User: The target is the exodeoxyribonuclease VII small subunit from Bacteroidota: MTQKQTYTTAITELENILKQLENTEEINMDEIASKLKRASELMEFCKKQLHMIDQDLEKMIADLEK

The starting design is an antibody Fv, numbered sequentially along each chain: VH: QVQLVQSGAEVKKPGASVKVSCKGSGYFFLFLIIHWVRQAPGQRLEWIGEIDAYDGEIKYNQKFKGRVTLTVDISASTAYMELSSLRSEDTAVYYCARSYFFHLHAFDIWGQGTLVTVSS VL: DVVMTQSPLSLPVTPGEPASISCRSSQSLVSSSGVNYLNWYLQKPGQSPQLLIYGASNRYSGVPDRFSGSGSGTDFTLKISRVEAEDVGVYYCMQSRHLPYTFGQGTKVEIK

The predicted pose of the binder on its target:
């Protein structure tokens, strides 16, 4: 079942996966490859969303450094 | 346990370079931003720069521009900071720290620190 | 550079009593989306800093609920509702909105 991906749902899922990857005693080797792939997909989605939202902030920061 | 383990203390002469390593653990290293922060005796914590392990993006404190090089070796889960043209005022404890981009650049895990002493 | 100013710089406390630390920034730390780029750390004697609060008010995982953060823009506060002996050390605020990221001077909390 596919759930619609939002920034909030993606961050929640990504954080959960990263917690699992941080605790190697709770994750089996067969799951590691799939979790790394999913985390990378979520990372790409989140970074793209964040870039679109924060473009004005980045311009403000650059202007202050002038 | 999640931790960042740094290389040992260094004693250097003025004009030399130092390279401090910061070894993480686990498969999550690729998703981290690694920051470098120093604390000279009696001084504030001072941010040196960051490297994003995922895309290789680097940002420096302009104070160190031209003297600092940040790198990461993903296969070894290790970040490096090299500071060149050392001066006595570079004597400090150097920390690495990590953040995930979604934690607003908060540093949730810090290394144990590496004392770098610069003296004639 | 954004100047971060903490008050007080020294804070002797009696265990069980509340404590409050102020942090002020020379520039606004709130983004257009309402996010505050202000973090709090504790450095216990002989240790590396540890994260307490991120985004001005979000308690980091495992941090006791006696710690709370508040404020927005340029004025921020860290509160400890009931100080315990293990809370001694130097508290730092850090801003992460403007490069370079900058820290406050530190507030040394110690038992009276």
């Amino acid at each position: 079942m596919t759930q619609k991906q939002t920034y909030t749902t993606a961050i929640t899922e990504l954080e959960n996966i990263l917690k699992q990857l941080e605790n190697t005693e709770e994750i089996n080797m067969d799951e590691i490859a799939s979790k790394l792939k999913r985390a990378s997909e979520l990372m790409e989605f989140c970074k793209k969303q964040l870039h679109m939202i924060d473009q004005d902030l980045e311009k403000m920061i650059a202007d202050l450094e002038k | 346990q999640v931790q960042l383990v740094q290389s040992g203390a260094e004693v250097k002469k003025p004009g030399a370079s130092v390279k401090v390593s910061c070894k993480g653990s686990g498969y999550f290293f690729l998703f981290l931003i690694i920051h470098w922060v120093r604390q000279a005796p009696g001084q504030r914590l001072e941010w040196i720069g960051e490297i994003d392990a995922y895309d290789g993006e680097i940002k420096y404190n302009q104070k160190f521009k031209g003297r600092v090089t940040l790198t990461v070796d993903i296969s070894a889960s290790t970040a490096y900071m090299e500071l060149s043209s050392l001066r006595s005022e570079d004597t400090a404890v150097y920390y690495c720290a990590r953040s995930y981009f979604f934690h607003l650049h908060a540093f949730d895990i810090w290394g144990q620190g590496t004392l770098v002493t610069v003296s004639s | 550079d954004v100047v971060m100013t903490q008050s007080p710089l020294s804070l002797p406390v009696t265990p069980g009593e509340p404590a409050s630390i102020s942090c002020r920034s020379s520039q606004s730390l709130v983004s257009s989306s309402g996010v505050n780029y202000l973090n709090w750390y504790l450095q216990k004697p002989g240790q590396s800093p540890q994260l307490l609060i991120y985004g001005a008010s979000n308690r980091y995982s495992g941090v006791p609920d006696r710690f709370s953060g508040s404020g927005s823009g340029t004025d921020f506060t860290l509160k400890i509702s009931r100080v315990e002996a293990e809370d001694v050390g130097v508290y730092y605020c850090m801003q992460s909105r403007h490069l370079p990221y900058t820290f406050g001077q530190g507030t040394k909390v110690e038992i009276k």

How does it sit on the target?

Expert: The structures and binding effects here are computed, and none has been tested experimentally. The heavy chain makes the interface, laying aromatic side chains across a helical surface. Heavy Phe31, Phe101 and Phe102 cover a hydrophobic stretch that includes target Leu14, Leu18 and Met43, while heavy Tyr27, Phe28 and Tyr54 extend the footprint. Charged contacts accompany this packing: heavy Asp52 and Asp55 pair with target Lys47, and heavy Arg98 with target Glu22. Heavy Tyr100 and His103 hydrogen-bond to target Glu22 and Glu15, respectively.

User: Is a candidate with heavy Phe31 to Ile and Phe101 to Arg predicted to bind more strongly?

Expert: No, it is predicted to bind far more weakly. Heavy Phe31, in CDR-H1, lies against target Leu18, Leu36, Ala39, Ser40 and Met43, while heavy Phe101, in CDR-H3, meets target Leu14, Met43, Cys46, Lys47 and Leu50. The candidate has no reliable modelled placement. Removing two rings and adding a charge probably suits this oily surface poorly, though the swaps' effects cannot be separated.

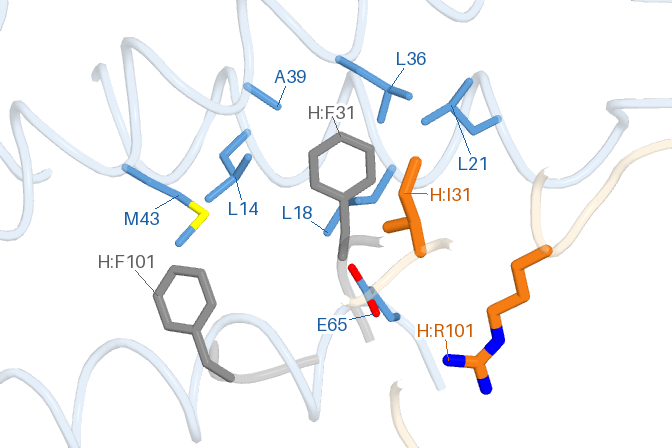
Heavy Phe31 to Ile and Phe101 to Arg, old side chains gray and new ones orange, with target residues including Leu18, Leu36 and Met43 in blue. Here and below, any dashes link polar atoms that lie close in one sampled model; the description keeps to bonds found in a majority of the models.

User: Will heavy Asp52 to Asn with Tyr100 to Ser let the binder engage more strongly?

Expert: No, much less strongly, by prediction. Heavy Asp52, in CDR-H2, forms a salt bridge with target Lys47, and heavy Tyr100, in CDR-H3, links target Leu18 and Glu22. The new contacts are uncertain, but Asn lacks the charge and Ser the reach, so either could contribute.

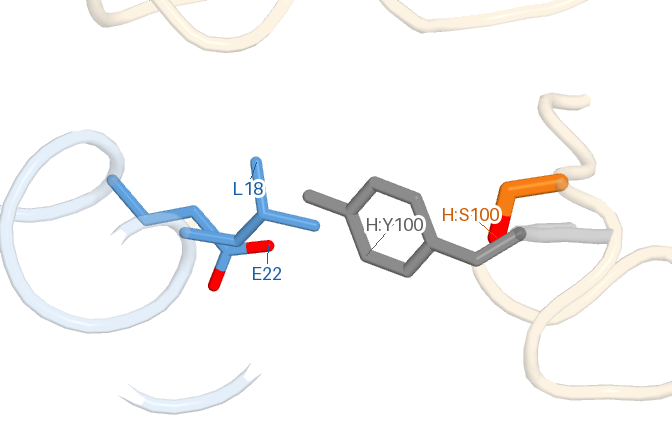
Heavy Tyr100 to Ser, with target Leu18 and Glu22.

User: Can I order heavy Tyr100 to Leu without worrying about losing binding?

Expert: No, predicted binding drops. Leu could in principle replace the ring's hydrophobic contact with target Leu18, but cannot supply its hydrogen bond to target Glu22. That explanation is tentative, since the candidate's position on the target is unresolved.

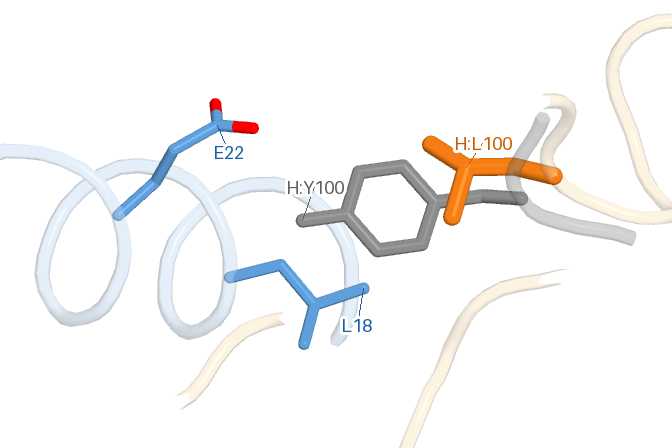
Heavy Tyr100 to Leu, with target Leu18 and Glu22.

User: Would heavy Phe102 to Leu be worth keeping?

Expert: No, computed binding declines sharply. This CDR-H3 ring spans target Ile11, Leu14, Glu15 and Leu18. No dependable arrangement emerges with Leu, which suggests that the patch needs a broad ring as well as hydrophobicity.

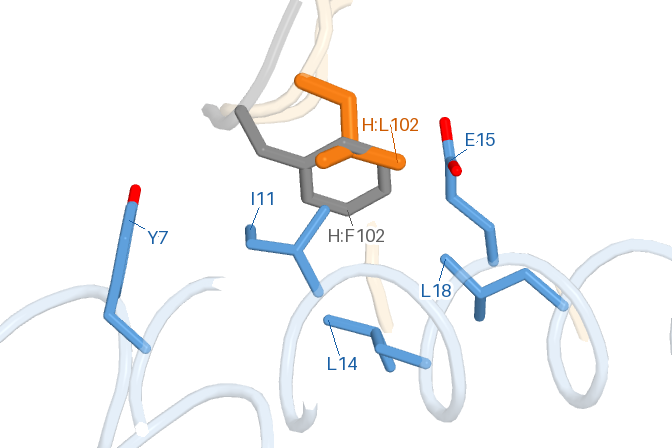
Heavy Phe102 to Leu, with target Ile11, Leu14, Glu15 and Leu18.

User: What's the verdict on heavy Tyr54 to Phe?

Expert: Favourable: predicted binding improves, and this becomes the working design. In CDR-H2, Tyr touches target Met43 and Glu44 and hydrogen-bonds to the latter. Phe gives up that bond but touches target Ser40 and Lys47 as well. Losing the hydroxyl may let the ring settle more fully against the helix.

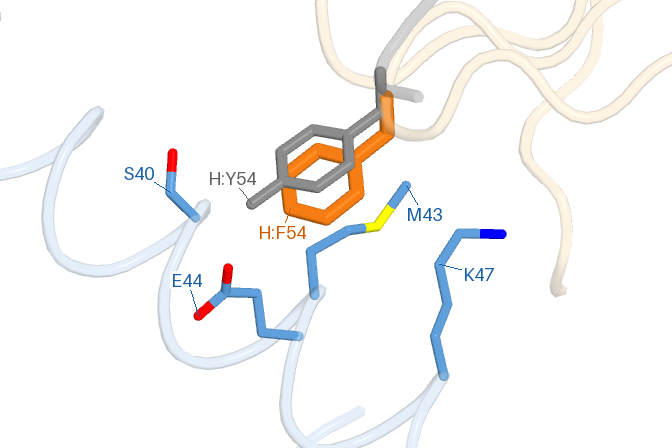
Heavy Tyr54 to Phe, with target Ser40, Met43, Glu44 and Lys47.

User: Is heavy Leu30 to Lys with Phe54 to Trp predicted to bind more strongly?

Expert: Yes, it appears stronger in the model, and both swaps join the working design. Heavy Leu30, in CDR-H1, only grazes target Ser40, whereas Lys hydrogen-bonds to it. Trp retains the contacts with target Ser40, Met43 and Lys47 but not Glu44, and heavy His103 gains packing against target Glu15. Either the new bond or the larger ring could account for the gain.

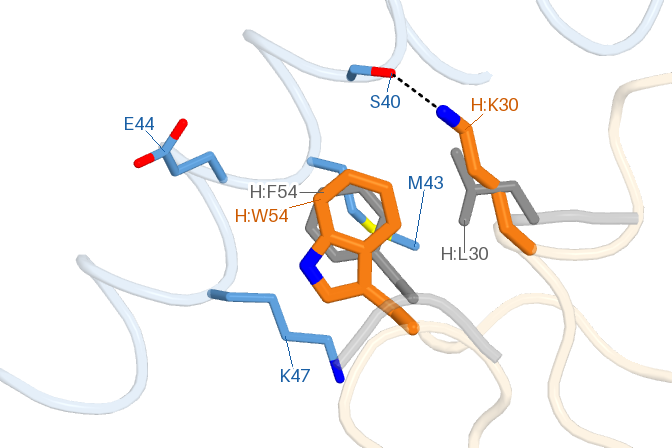
Heavy Leu30 to Lys and Phe54 to Trp, with target Ser40, Met43, Glu44 and Lys47.

User: Will heavy Lys30 to Leu with Tyr100 to Lys strengthen engagement?

Expert: No, it is expected to weaken. Heavy position 30 loses its bond to target Ser40. Heavy Lys100 still touches target Leu18 and replaces tyrosine's packing and hydrogen bond at target Glu22 with a salt bridge. That charge pair apparently cannot offset the combined losses.

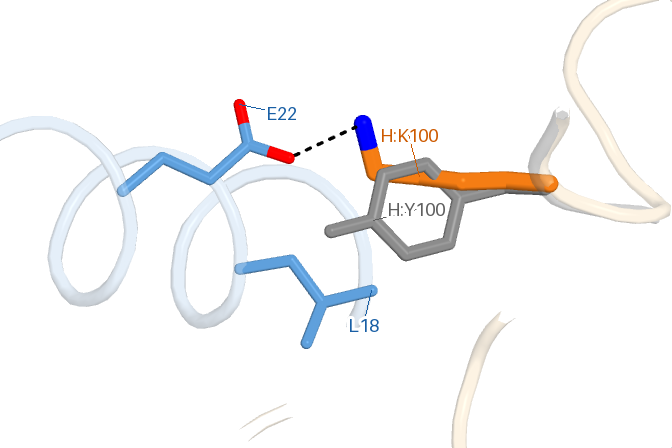
Heavy Tyr100 to Lys, with target Leu18 and Glu22.

User: Can I order heavy Trp54 to Met without losing binding?

Expert: No, predicted binding falls steeply. Where Trp covers target Ser40, Met43 and Lys47, the replacement reaches only Met43, and heavy His103 loses its packing against target Glu15. A flexible chain seems a poor substitute for a flat ring here.

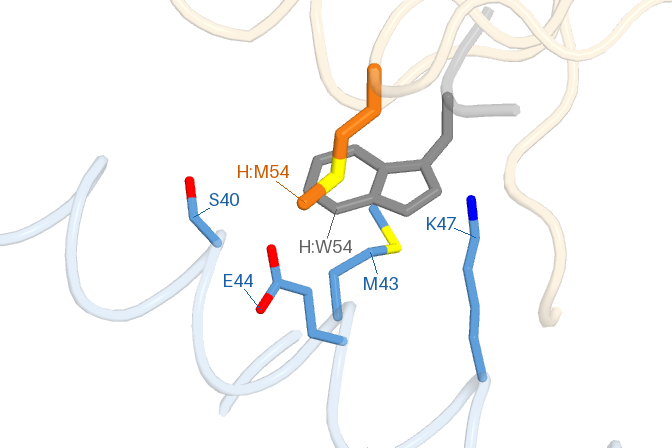
Heavy Trp54 to Met, with target Ser40, Met43, Glu44 and Lys47.

User: Would heavy Asp52 to Gln with Tyr100 to Trp be worth adopting?

Expert: No, modelled binding declines greatly, and the binder cannot be placed with confidence. Neutral Gln cannot preserve the salt bridge to target Lys47. Trp is bulkier than Tyr and lacks its hydroxyl, so it may fit poorly at target Leu18 and Glu22. Either swap could be responsible.

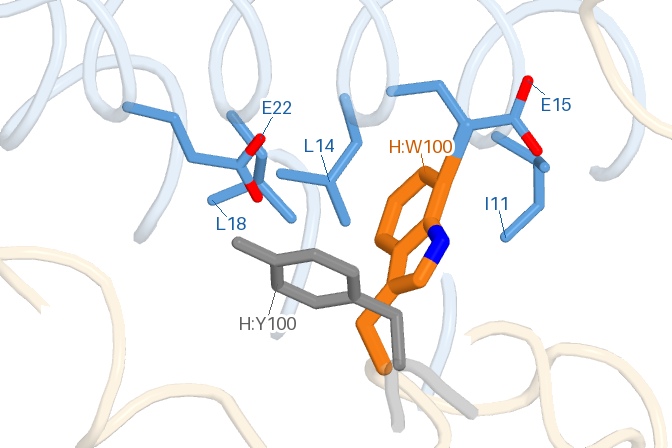
Heavy Tyr100 to Trp, with target residues including Leu18 and Glu22.

User: What's the verdict on heavy Tyr27 to Arg with Tyr100 to His?

Expert: Unfavourable, with weaker predicted binding. Heavy Tyr27, in CDR-H1, rests against target Ile32 and Leu36, and Arg keeps only Ile32. Heavy His100 merely brushes target Leu18 and Glu22, without tyrosine's hydrogen bond. Heavy Phe101 picks up target Leu14, but the thinner contact at the swapped sites probably outweighs that.

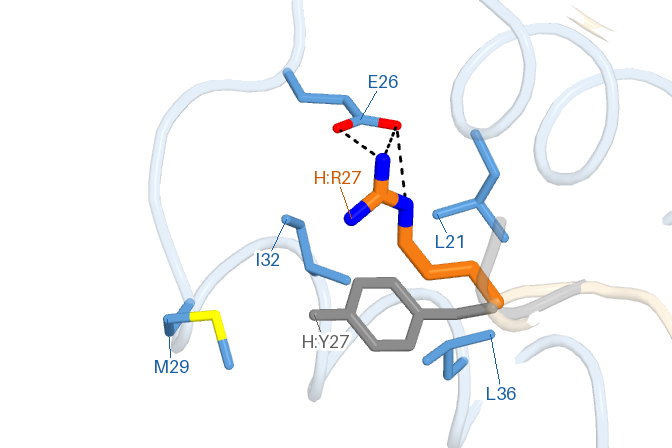
Heavy Tyr27 to Arg, with target residues including Ile32 and Leu36.

User: Is heavy Tyr100 to Thr predicted to bind more strongly?

Expert: No, far more weakly in the model. Thr holds neither target Leu18 nor Glu22, and the binder shifts. Heavy Phe101 gains target Leu14 and Leu18, but heavy Phe102 loses target Ile11 and Leu14, and heavy His103 loses its bond to target Glu15. Tyrosine may therefore help position the whole loop.

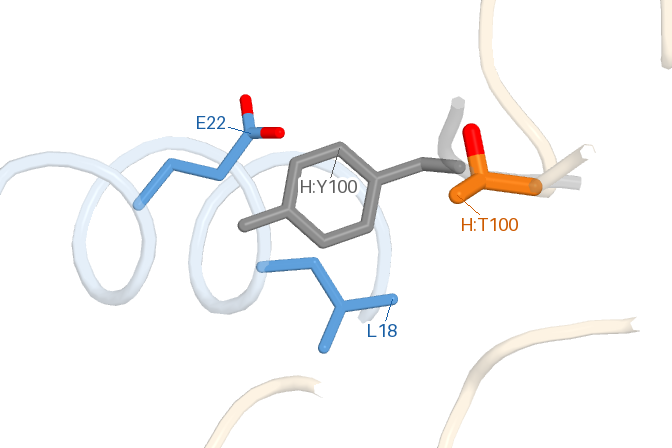
Heavy Tyr100 to Thr, with target Leu18 and Glu22.

User: Will heavy Asp55 to Lys with Tyr100 to Val give a stronger hold?

Expert: No, the predicted hold is much weaker, with no trustworthy bound arrangement. Heavy Asp55, in CDR-H2, pairs with target Lys47, so reversing its charge may cause repulsion. Val also lacks the ring and hydroxyl that meet target Leu18 and Glu22. Each swap's share is unknown.

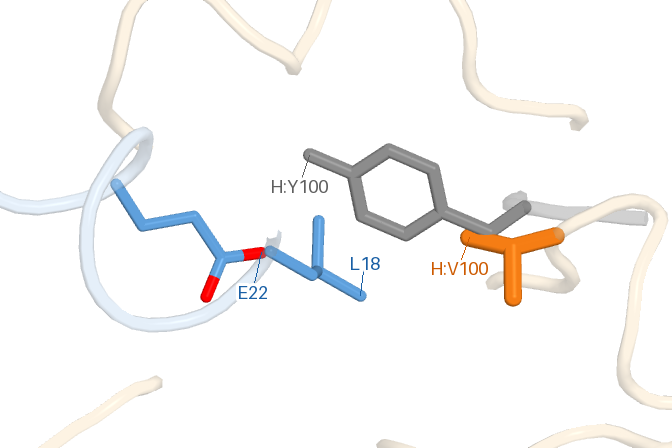
Heavy Tyr100 to Val, with target Leu18 and Glu22.

User: Can I order heavy Arg98 to His without sacrificing binding?

Expert: No, binding is expected to drop. This CDR-H3 arginine forms a salt bridge with target Glu22, while His makes no lasting target contact. Being shorter and mostly neutral, it probably offers neither the reach nor the charge.

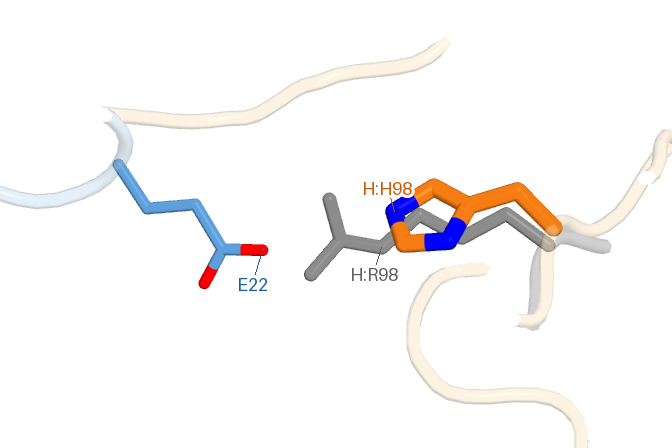
Heavy Arg98 to His, with target Glu22.

User: Would heavy Phe28 to Val be worth keeping?

Expert: Yes, predicted binding improves, so it enters the working design. Both side chains at this CDR-H1 position touch target Leu21 and Glu22. A small branched residue seems sufficient, although the contacts do not explain why it does better.

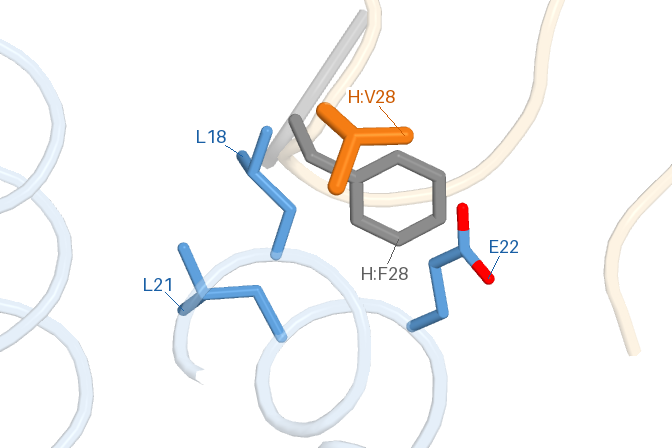
Heavy Phe28 to Val, with target Leu18, Leu21 and Glu22.

User: What's the verdict on heavy Trp54 to Ser?

Expert: Unfavourable: computed binding weakens. In the working design, Trp covers target Ser40, Met43, Glu44 and Lys47, whereas Ser offers just a hydrogen bond to Lys47. Heavy Tyr27 also loses target Leu36, and heavy Lys30 its bond to target Ser40, suggesting that the ring helps seat the neighbouring loop.

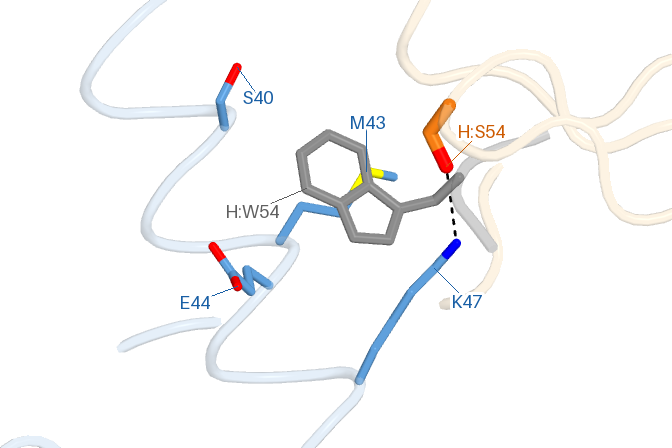
Heavy Trp54 to Ser, with target Ser40, Met43, Glu44 and Lys47.

User: Is heavy Asp55 to Arg predicted to bind more strongly?

Expert: No, the prediction is far weaker binding. Arg trades the salt bridge with target Lys47 for one with target Glu44. The two seem not to be interchangeable, perhaps because the swap also puts a positive charge near that lysine.

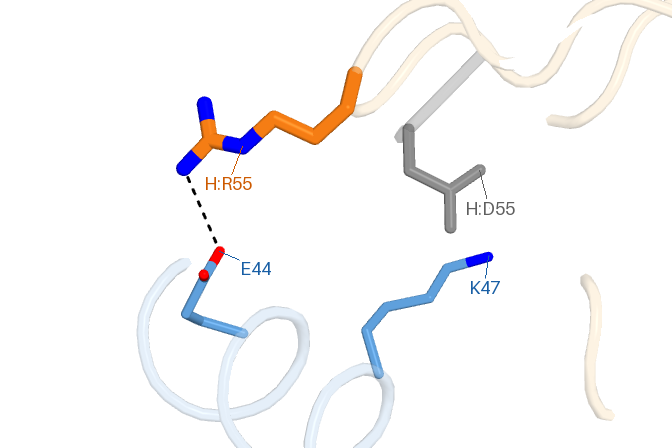
Heavy Asp55 to Arg, with target Glu44 and Lys47.

User: Will heavy Phe102 to Trp let the binder engage more strongly?

Expert: No, about as strongly by prediction, so the working design keeps Phe. Trp preserves the packing against target Ile11, Leu14, Glu15 and Leu18 and adds a hydrogen bond to Glu15, while heavy Trp54 gains one to target Glu44. These bonds may do little more than replace bonds to water.

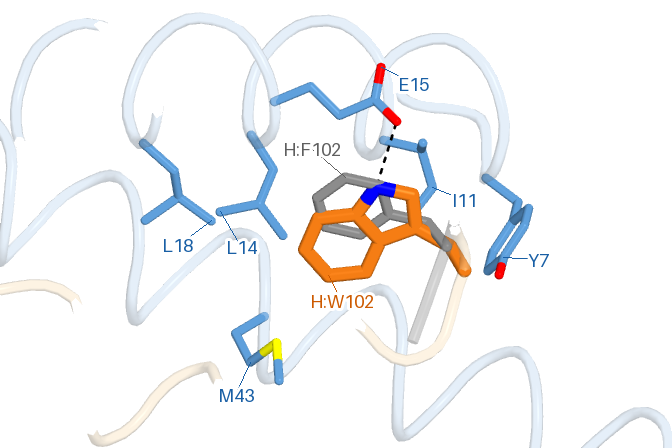
Heavy Phe102 to Trp, with target Ile11, Leu14, Glu15 and Leu18.

User: Can I order heavy Trp54 to Val with Phe102 to Leu without losing binding?

Expert: No, expected binding drops greatly. The swaps remove one ring from the target's Met43 region and another from its Leu14 region. The resulting contacts cannot be assigned reliably, but smaller aliphatic side chains probably cover these patches less well.

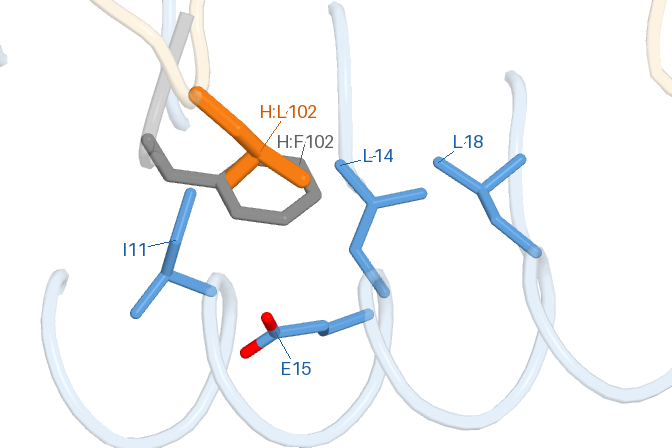
Heavy Phe102 to Leu, with target Ile11, Leu14, Glu15 and Leu18.

User: Which candidate ranks best overall?

Expert: The one carrying heavy Phe28 to Val, Leu30 to Lys and Tyr54 to Trp: VH: QVQLVQSGAEVKKPGASVKVSCKGSGYVFKFLIIHWVRQAPGQRLEWIGEIDAWDGEIKYNQKFKGRVTLTVDISASTAYMELSSLRSEDTAVYYCARSYFFHLHAFDIWGQGTLVTVSS VL: DVVMTQSPLSLPVTPGEPASISCRSSQSLVSSSGVNYLNWYLQKPGQSPQLLIYGASNRYSGVPDRFSGSGSGTDFTLKISRVEAEDVGVYYCMQSRHLPYTFGQGTKVEIK

It is predicted to bind far better than the starting design, with moderate confidence in its modelled interface.

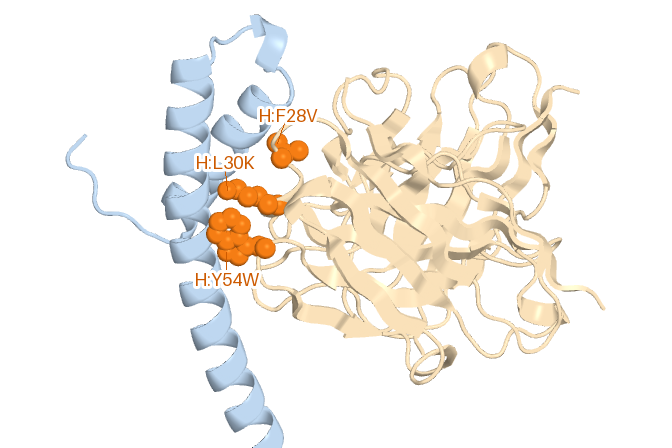
The final complex, target pale blue and binder pale orange, with the side chains that differ from the start as orange spheres.

User: What does this target want from a binder?

Expert: The predictions favour aromatic cover on its helices, supported by matched charges. Heavy Phe31 and Phe101 cover the surface around target Met43, though they are only swapped together. Heavy position 102 accepts Phe or Trp against target Ile11, Leu14 and Leu18. Heavy position 54 also favours a ring: Phe beats Tyr, and Trp does better still when paired with heavy Lys30, which reaches target Ser40. Heavy position 28, by contrast, prefers Val to Phe.

Heavy Tyr100 combines packing against target Leu18 with a hydrogen bond to target Glu22. Every candidate replacing it fares worse, although only Leu and Thr isolate that position. The favoured charges are heavy Asp52 and Asp55 facing target Lys47, and heavy Arg98 facing target Glu22, with the case for heavy Asp52 resting on paired swaps.

The predictions argue against non-aromatic residues at heavy positions 54, 100 and 102, against a positive charge at heavy position 55, and against assuming that a new hydrogen bond or salt bridge repays the contact it replaces.